# Engineering a nanobody against an Alphaportoglobovirus structural protein

The target was a viral structural protein from Alphaportoglobovirus.

Target sequence: MQIPEENAKKFVTEIDKAPMQEKIAILKVYLQAKGVQLRDADAVFYTKFEHGKMLVQRFAFIYDNYAIMISLIGTKVVKGIIRLDQEGLKLINELFSHEEEEPNEKH

Starting nanobody, numbered sequentially along the chain: EVQLVESGGGLVQTGDSLRLSCAASGSIAGAFLVAWFRQAPGKQRELVARVFRNGSTNYADFAKVRFTISRDTAKQTVYLQMSSLRPEDTAVYYCAVYKDDKYYWGQGTQVTVSS

Structure prediction before any mutation:
Amino acid sequence: MQIPEENAKKFVTEIDKAPMQEKIAILKVYLQAKGVQLRDADAVFYTKFEHGKMLVQRFAFIYDNYAIMISLIGTKVVKGIIRLDQEGLKLINELFSHEEEEPNEKH
Amino acid sequence: EVQLVESGGGLVQTGDSLRLSCAASGSIAGAFLVAWFRQAPGKQRELVARVFRNGSTNYADFAKVRFTISRDTAKQTVYLQMSSLRPEDTAVYYCAVYKDDKYYWGQGTQVTVSS
Repeated sequence: MQIPEENAKKFVTEIDKAPMQEKIAILKVYLQAKGVQLRDADAVFYTKFEHGKMLVQRFAFIYDNYAIMISLIGTKVVKGIIRLDQEGLKLINELFSHEEEEPNEKH
Repeated sequence: EVQLVESGGGLVQTGDSLRLSCAASGSIAGAFLVAWFRQAPGKQRELVARVFRNGSTNYADFAKVRFTISRDTAKQTVYLQMSSLRPEDTAVYYCAVYKDDKYYWGQGTQVTVSS
């Protein structure tokens, strides 16, 4: 399923600006428009950074034995799965080390 | 270095409540997560509950209603409040802290729930 690029940019901008609970809700609408669904998770990490001119927004949705990683690279959605063994926990800890529930803090 | 000592386990009856404590001999304030796991005889160690450094919690399905994890950072202590205990909760319960890219484990405390 495709949506116009201008609409995709609005979603990404709204996600960036929203407080955490709204970010997750807006993201789920955007993902559904992209054909991706997520079940509810008890724990979610968020971070953002710029690579060149590209805003990257990254979420980790934590479940029992795994996390779903959603990366918004500009408007592109990349989905990954991480096992929560020692290597997976190390990766999540490193990726989100600078964003601890305060989405307006910068690195 | 973090050393962990669990306490509060014992023999209880179905329906009872029990609070497990885990005393840390080092700071857990910078830990990425603190957690409780359990292991019944012949089974793999399984997550019960954990608290991440961002304050969010995560529970195994069997624990979501009946168990509560909490921490007292001033006392360097982690708690597991268990209620409505059932015989299938019988296990050794382990406290864990993930810090410095590794887990630190306690020796475990036995919980036995009789019918």

All structures and binding outcomes here were computed predictions, and none was measured in an experiment.

## CDR3, CDR1 and the target helix

The first candidate carried D101N in CDR3. Binder D101 lay against target K90 and hydrogen-bonded through its backbone to target Q86, with its negative charge close to that of target E94. Predicted affinity was essentially unchanged, and the starting design was retained. The neutral asparagine preserved the contacts without the like-charge pairing, which suggested that this repulsion had cost little.

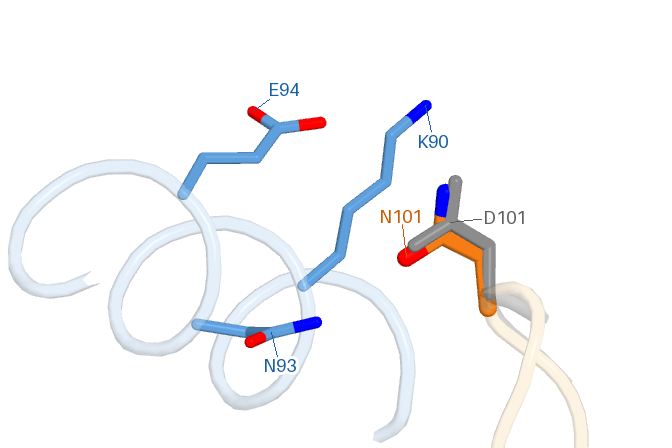
D101N beside target K90, N93 and E94, with the old side chain in gray, the new one in orange and target residues in blue. These views use one predicted model apiece and draw its polar contacts as dashes; the text follows the consensus of the predictions, so the two can differ.

The next candidate combined F32Y+N58S+K102L. In CDR1, F32 rested on target F45, I92 and N93, whereas binder N58 only grazed target D42 and I62 to D64, and binder K102 grazed target Q86. The modelled interface deteriorated severely, leaving no reliable binding position. Burying a tyrosine hydroxyl among nonpolar side chains may have been costly, but the other mutations could also have been responsible.

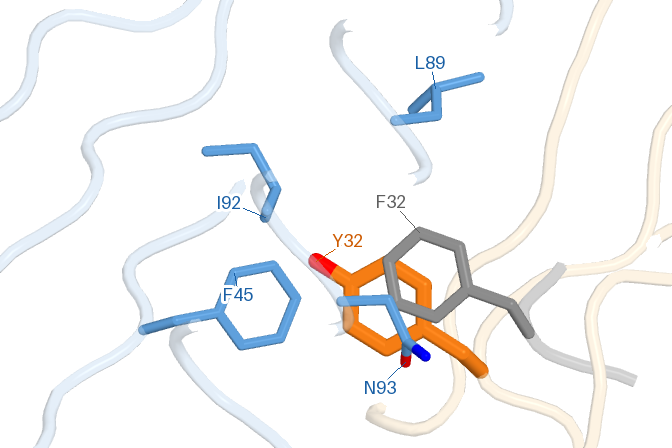
F32Y with target F45, L89, I92 and N93.

Y98F removed the hydroxyl from a CDR3 ring that lay on target L89. Predicted affinity increased, and this candidate became the best design so far. The phenylalanine touched target Q86 and K90 as well as L89. Without a polar tip needing water or a hydrogen-bond partner, the ring probably settled more closely along the helix.

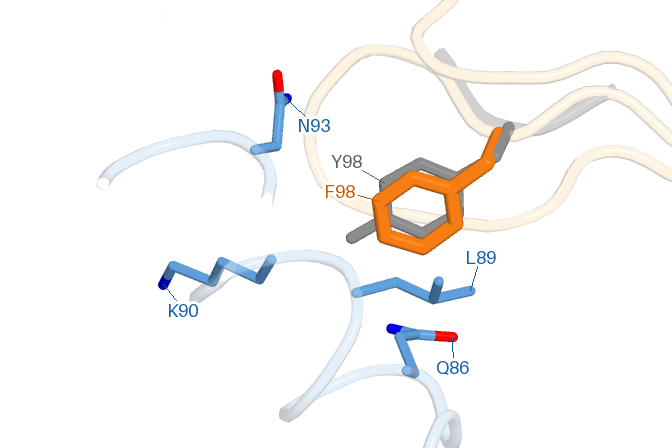
Y98F with target Q86, L89, K90 and N93.

D101N was then tried alongside F98, where the binder's aspartate still contacted target Q86 and K90 and sat near E94. The mutation was expected neither to help nor to hurt, and it was not kept. The amide did add a hydrogen bond to target N93, but such a bond may merely replace one made with water.

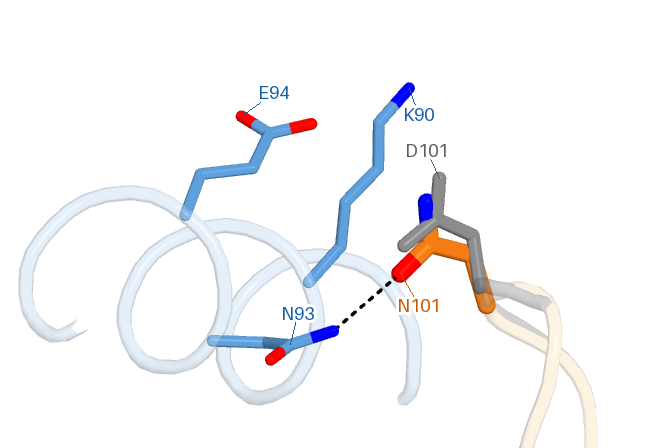
D101N with target K90, N93 and E94.

## The hydrophobic patch and its rim

F52W enlarged a CDR2 ring that contacted A43, F45 and I62 on the target's strands. Predicted affinity stayed about level, so the Y98F design remained the best so far. Tryptophan kept target F45 and I62 and reached L84 and L89, but left A43. Its wider reach across nonpolar surface brought no evident advantage in this setting.

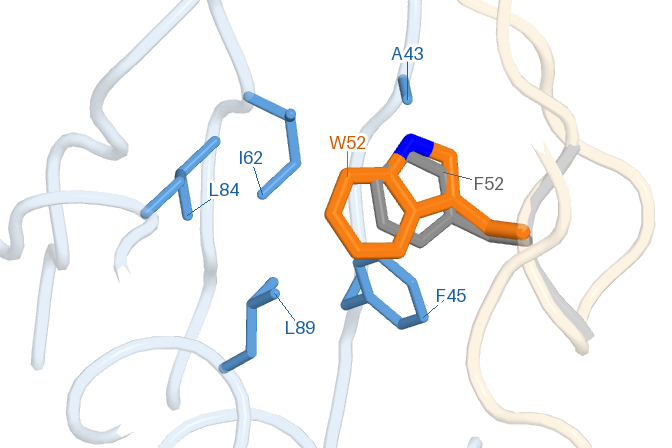
F52W among target A43, F45, I62, L84 and L89.

A29R+F52W+D101N brought together mutations at binder A29, which had no persistent target contact, F52 on the target's strands, and D101 beside target Q86 and K90. The modelled interface was about as good as before, and the combination was set aside. Binder R29 found no lasting partner, while W52 met target F45, I62 and L89. Binder N101 hydrogen-bonded to target N93 and E94 but lost its backbone bond to Q86, so gains and losses may have cancelled.

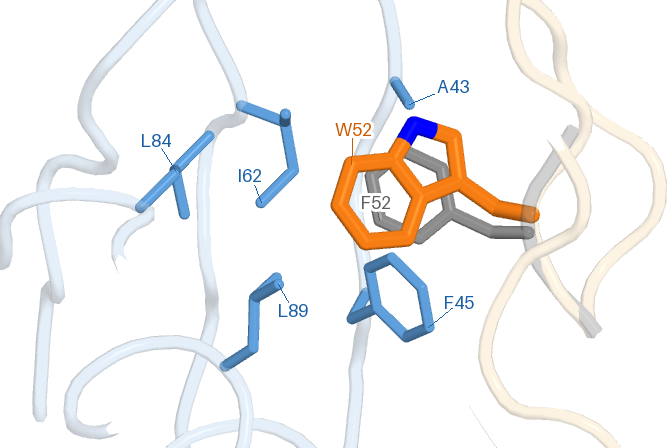
The F52W mutation of this candidate, with target A43, F45, I62, L84 and L89.

In A29S+F98Y+D101S, the alanine being replaced had no regular partner, the phenylalanine lay along target Q86, L89 and K90, and the aspartate touched Q86 and K90. These mutations were expected to reduce affinity and were discarded. The complex could not be placed with confidence. Restoring the hydroxyl at binder position 98 plausibly undid the earlier gain, although the serines could have contributed.

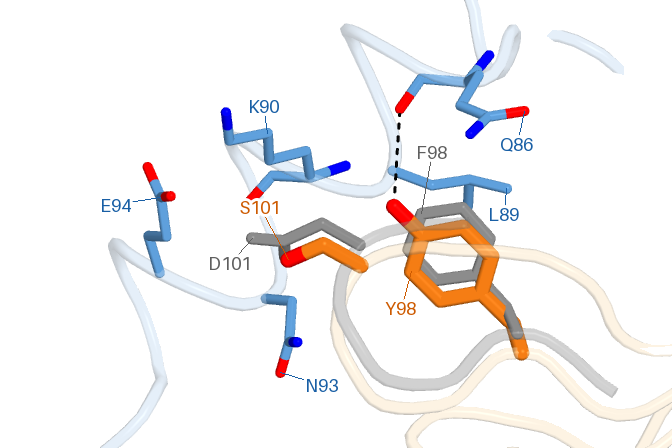
F98Y and D101S with target Q86, L89, K90, N93 and E94.

F32L+S56G+D101N altered all three binding loops. Binder F32 sat against target F45, L89, I92 and N93, binder S56 against target A43, and binder D101 against target Q86 and K90. The modelled interface improved, and all three mutations were carried forward.

Leucine kept the partners of the phenylalanine it replaced, and binder N101 hydrogen-bonded to target N93 and E94. Binder G56 only brushed target A43 and P103, and binder F52 also lost its packing on A43. A smaller nonpolar side chain may have fitted better between strand and helix, or glycine may have relaxed the CDR2 turn. D101N had been neutral alone, but the gain could not be assigned to any single mutation.

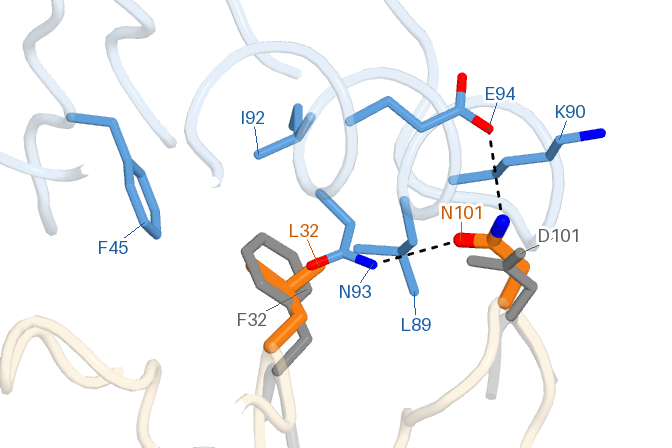
F32L and D101N with target F45, L89, K90, I92, N93 and E94.

The following candidate carried A29R+V34L+F52W. Binder A29 and V34 made no sustained contact with the target, and F52 now rested on target F45 and I62. This set was expected to enhance affinity, making it the best design so far. Tryptophan extended to target L84 and L89, bridging strands and helix, while the other two residues still had no stable partners. Since A29R and F52W had earlier brought no gain, V34L or the recently adopted mutations may have shaped the binder to suit the larger ring. The contacts alone did not settle this.

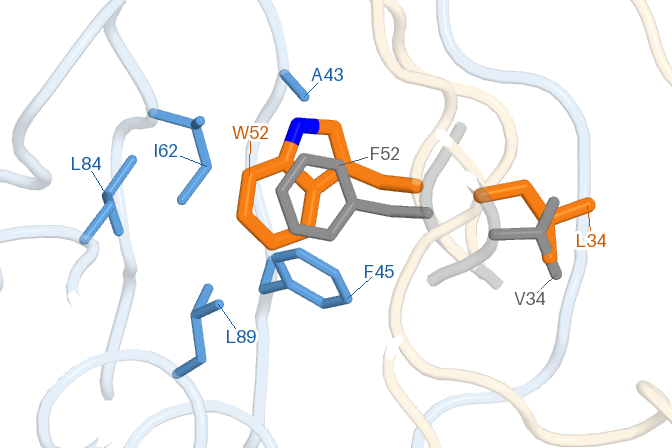
F52W and V34L with target A43, F45, I62, L84 and L89.

Y59R+F98N+N101S changed a tyrosine that skimmed target D64, the ring lying on target Q86 and L89, and the asparagine contacting target Q86, K90 and N93. Predicted affinity decreased, and the candidate was dropped. Binder R59 remained at the fringe of target D64 and formed no salt bridge. Binder N98 scarcely reached target L89, and S101 lacked the hydrogen bond to target N93. The likeliest explanation was that small polar side chains covered the helix less well.

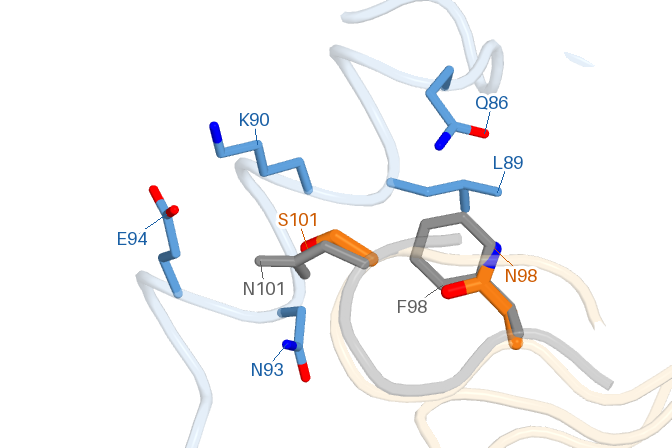
N101S and F98N with target Q86, L89, K90, N93 and E94.

## CDR2 between the target's strand and acidic tail

N54S+Y103W involved both CDR2 and CDR3. Binder N54 touched target F45, hydrogen-bonded to the backbone of target V44 and shared a backbone-to-backbone bond with target N104, while binder Y103 lay on target L89. The pair was expected to help, and both mutations joined the best design so far.

Serine retained target V44 and F45 while giving up N104, tryptophan stayed on L89, and binder R53 gained packing against target F45. The shorter serine may have made room for its neighbour, or the broader ring may have covered the leucine better. Neither mutation was tested alone.

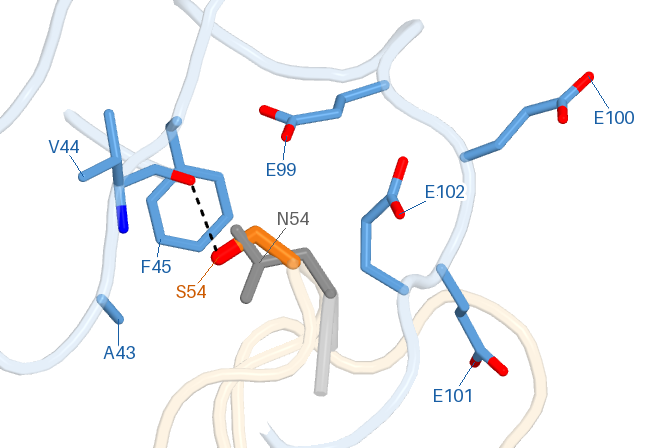
N54S with target A43 to F45 and E99 to E102.

L32F+W52F+S54N returned three binder positions to their starting residues. All three touched target F45. The leucine also met target L89, I92 and N93, the tryptophan met A43, I62, L84 and L89, and the serine bonded to the V44 backbone. Predicted affinity decreased sharply, so the reversions were rejected.

Binder F52 reached only target F45 and I62, and binder R53 came away from F45, although F32 kept the leucine's partners. New hydrogen bonds from binder N54 to target E99 and from binder N58 to target D64 did not compensate. Close nonpolar fit therefore seemed to matter more than additional polar contacts.

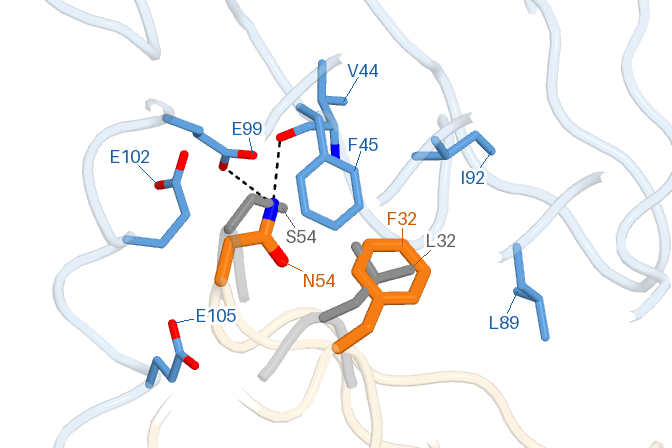
S54N and L32F with target V44, F45, L89, I92, E99 and E102.

R53N shortened a binder arginine that lay against target F45 and E101 and hydrogen-bonded to target N93 and the backbone of F96. With this single mutation, the modelled interface deteriorated greatly. Asparagine held only the F45 contact, apparently being too short to reach the others. The losses also spread: binder S54 lost its bond to target V44, binder F98 its packing on target K90, and binder N101 its bond to target E94. The arginine, which was retained, probably helped to seat the whole nanobody.

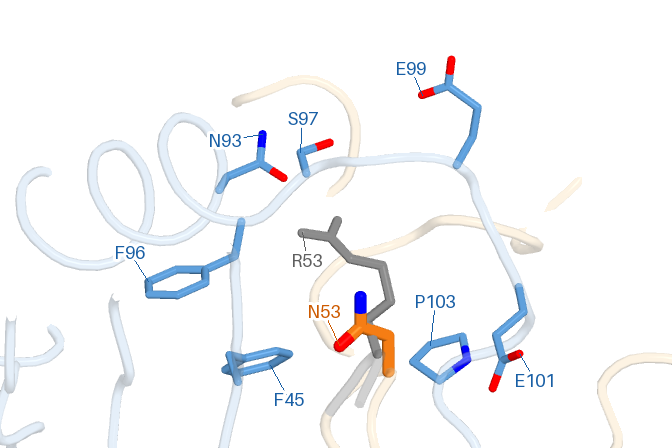
R53N with target F45, N93, F96 and E101.

R53M+N58A replaced the same arginine with a long nonpolar residue and trimmed binder N58, which touched and hydrogen-bonded to target D42. The combination was expected to hurt badly and was not adopted. Methionine rested on target F45 without the arginine's hydrogen bonds, alanine hardly reached target D42, and binder S54 again lost its bond to target V44. N58A may have shared the blame, but together with R53N the result suggested that position 53 needed both length and hydrogen-bond donors.

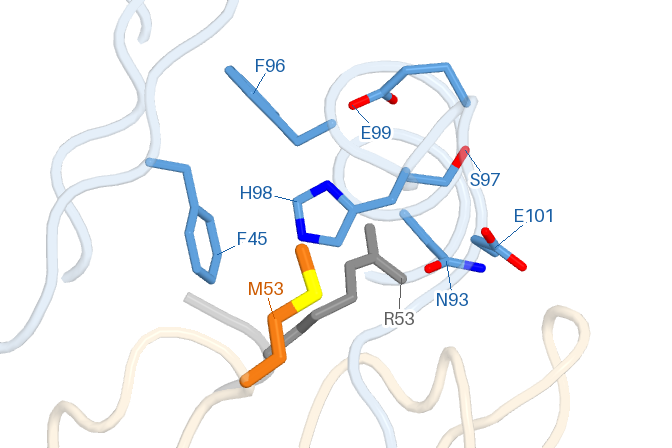
R53M with target F45, N93, F96, S97 and E101.

## CDR1 and the neighbouring loops

L32K+G55N put a charge in place of the leucine lying against target F45, L89, I92 and N93, and added a side chain at a CDR2 glycine with no lasting target contact. A large decrease in predicted affinity followed, and neither mutation was kept. No dependable arrangement of the complex emerged. Lysine was probably ill suited to such nonpolar surroundings, though losing glycine could also have disturbed the turn.

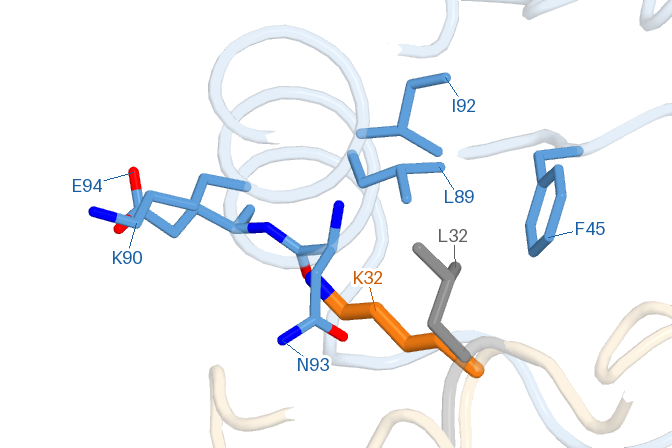
L32K, overlaid on the earlier design's pose, with target F45, L89, I92 and N93.

R53H+G55M+W103V changed the arginine bonded to target N93 and F96, the same glycine, and the tryptophan covering target L89. It was expected to reduce affinity greatly and was set aside. The binding position was too uncertain for new contacts to be read. Histidine lacks arginine's reach, consistent with the other substitutions at binder position 53, but a strained turn or poorer coverage by valine might have added to the loss.

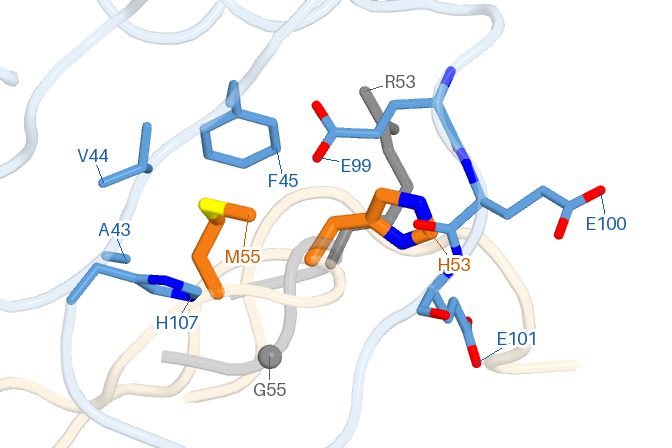
R53H and G55M, overlaid on the earlier design's pose, with target A43 to F45 and E99 to E101.

In L32N+S54L+F98Q, amides replaced the leucine between target F45 and the helix and the phenylalanine on target Q86, L89 and K90. Leucine replaced the serine bonded to target V44. The modelled interface deteriorated drastically, with no trustworthy placement of the nanobody, and the best design so far stood. Polar groups on nonpolar surface and added bulk at a hydrogen-bonding site were each plausible causes.

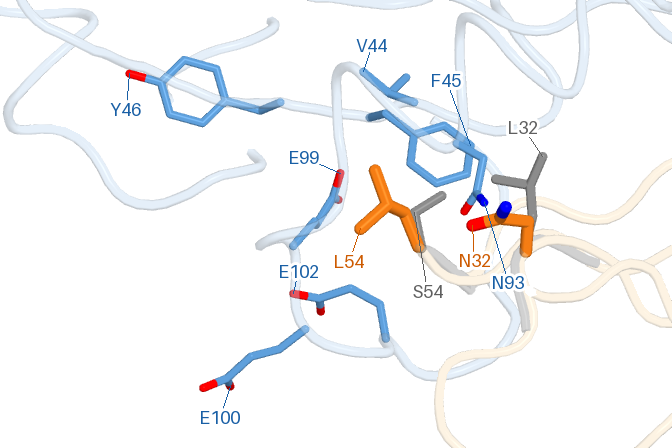
L32N and S54L, overlaid on the earlier design's pose, with target V44, F45, Y46, N93 and E99.

I28R introduced a positive charge at a CDR1 residue that only brushed E101 in the target's acidic tail. Predicted affinity decreased, so isoleucine stayed. The arginine made no persistent target contact despite the glutamates in that tail. The contacts did little to explain the loss, though isoleucine may have supported the shape of CDR1.

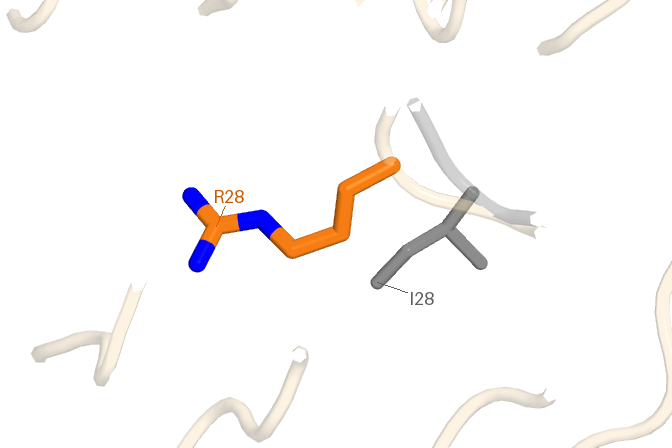
I28R, with no target residue near enough to be drawn.

## The interface as a whole

The best design overall was the one completed by N54S+Y103W. Relative to the start it carried A29R+F32L+V34L+F52W+N54S+S56G+Y98F+D101N+Y103W. Its predicted affinity was far higher, and its interface was modelled with confidence.

Final sequence: EVQLVESGGGLVQTGDSLRLSCAASGSIRGALLLAWFRQAPGKQRELVARVWRSGGTNYADFAKVRFTISRDTAKQTVYLQMSSLRPEDTAVYYCAVFKDNKWYWGQGTQVTVSS

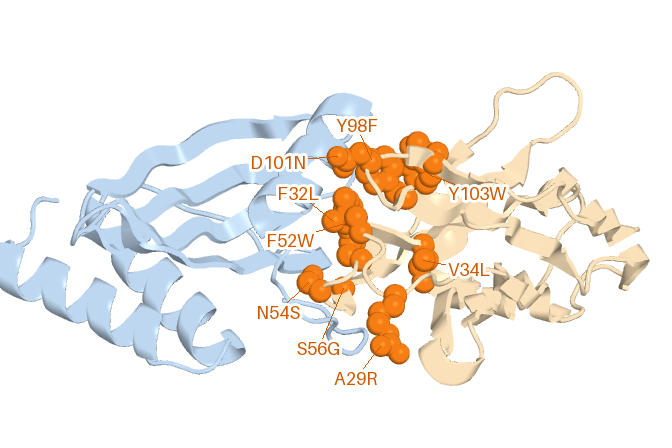
The final complex, with the target in pale blue, the binder in pale orange and side chains that differ from the start as orange spheres.

The predictions favored a binder that covered the nonpolar surface running from target F45 and I62 to L84, L89 and I92. Leucine at binder position 32, tryptophan at 52 and 103, and phenylalanine at 98 supplied that cover, beside the unchanged L33. Only Y98F showed a benefit on its own, and the other adopted mutations succeeded in combinations.

Around this core, the predictions strongly favored arginine at binder position 53, where it could lie on target F45 while bonding to N93 and the F96 backbone. The favored design also had a small hydrogen-bonding residue at 54 and asparagines at 58 and 101. Binder R50, which bonded to the backbone of target Y63 and D64, was never varied.

The choices to avoid, as far as these predictions went, were replacing binder R53, placing polar or charged groups at 32 or 98, and substituting arginine for I28. Changes to binder G55 appeared only in unfavorable combinations, so glycine remained the cautious choice. Added positive charge or an extra hydrogen bond was not in itself enough to raise predicted affinity.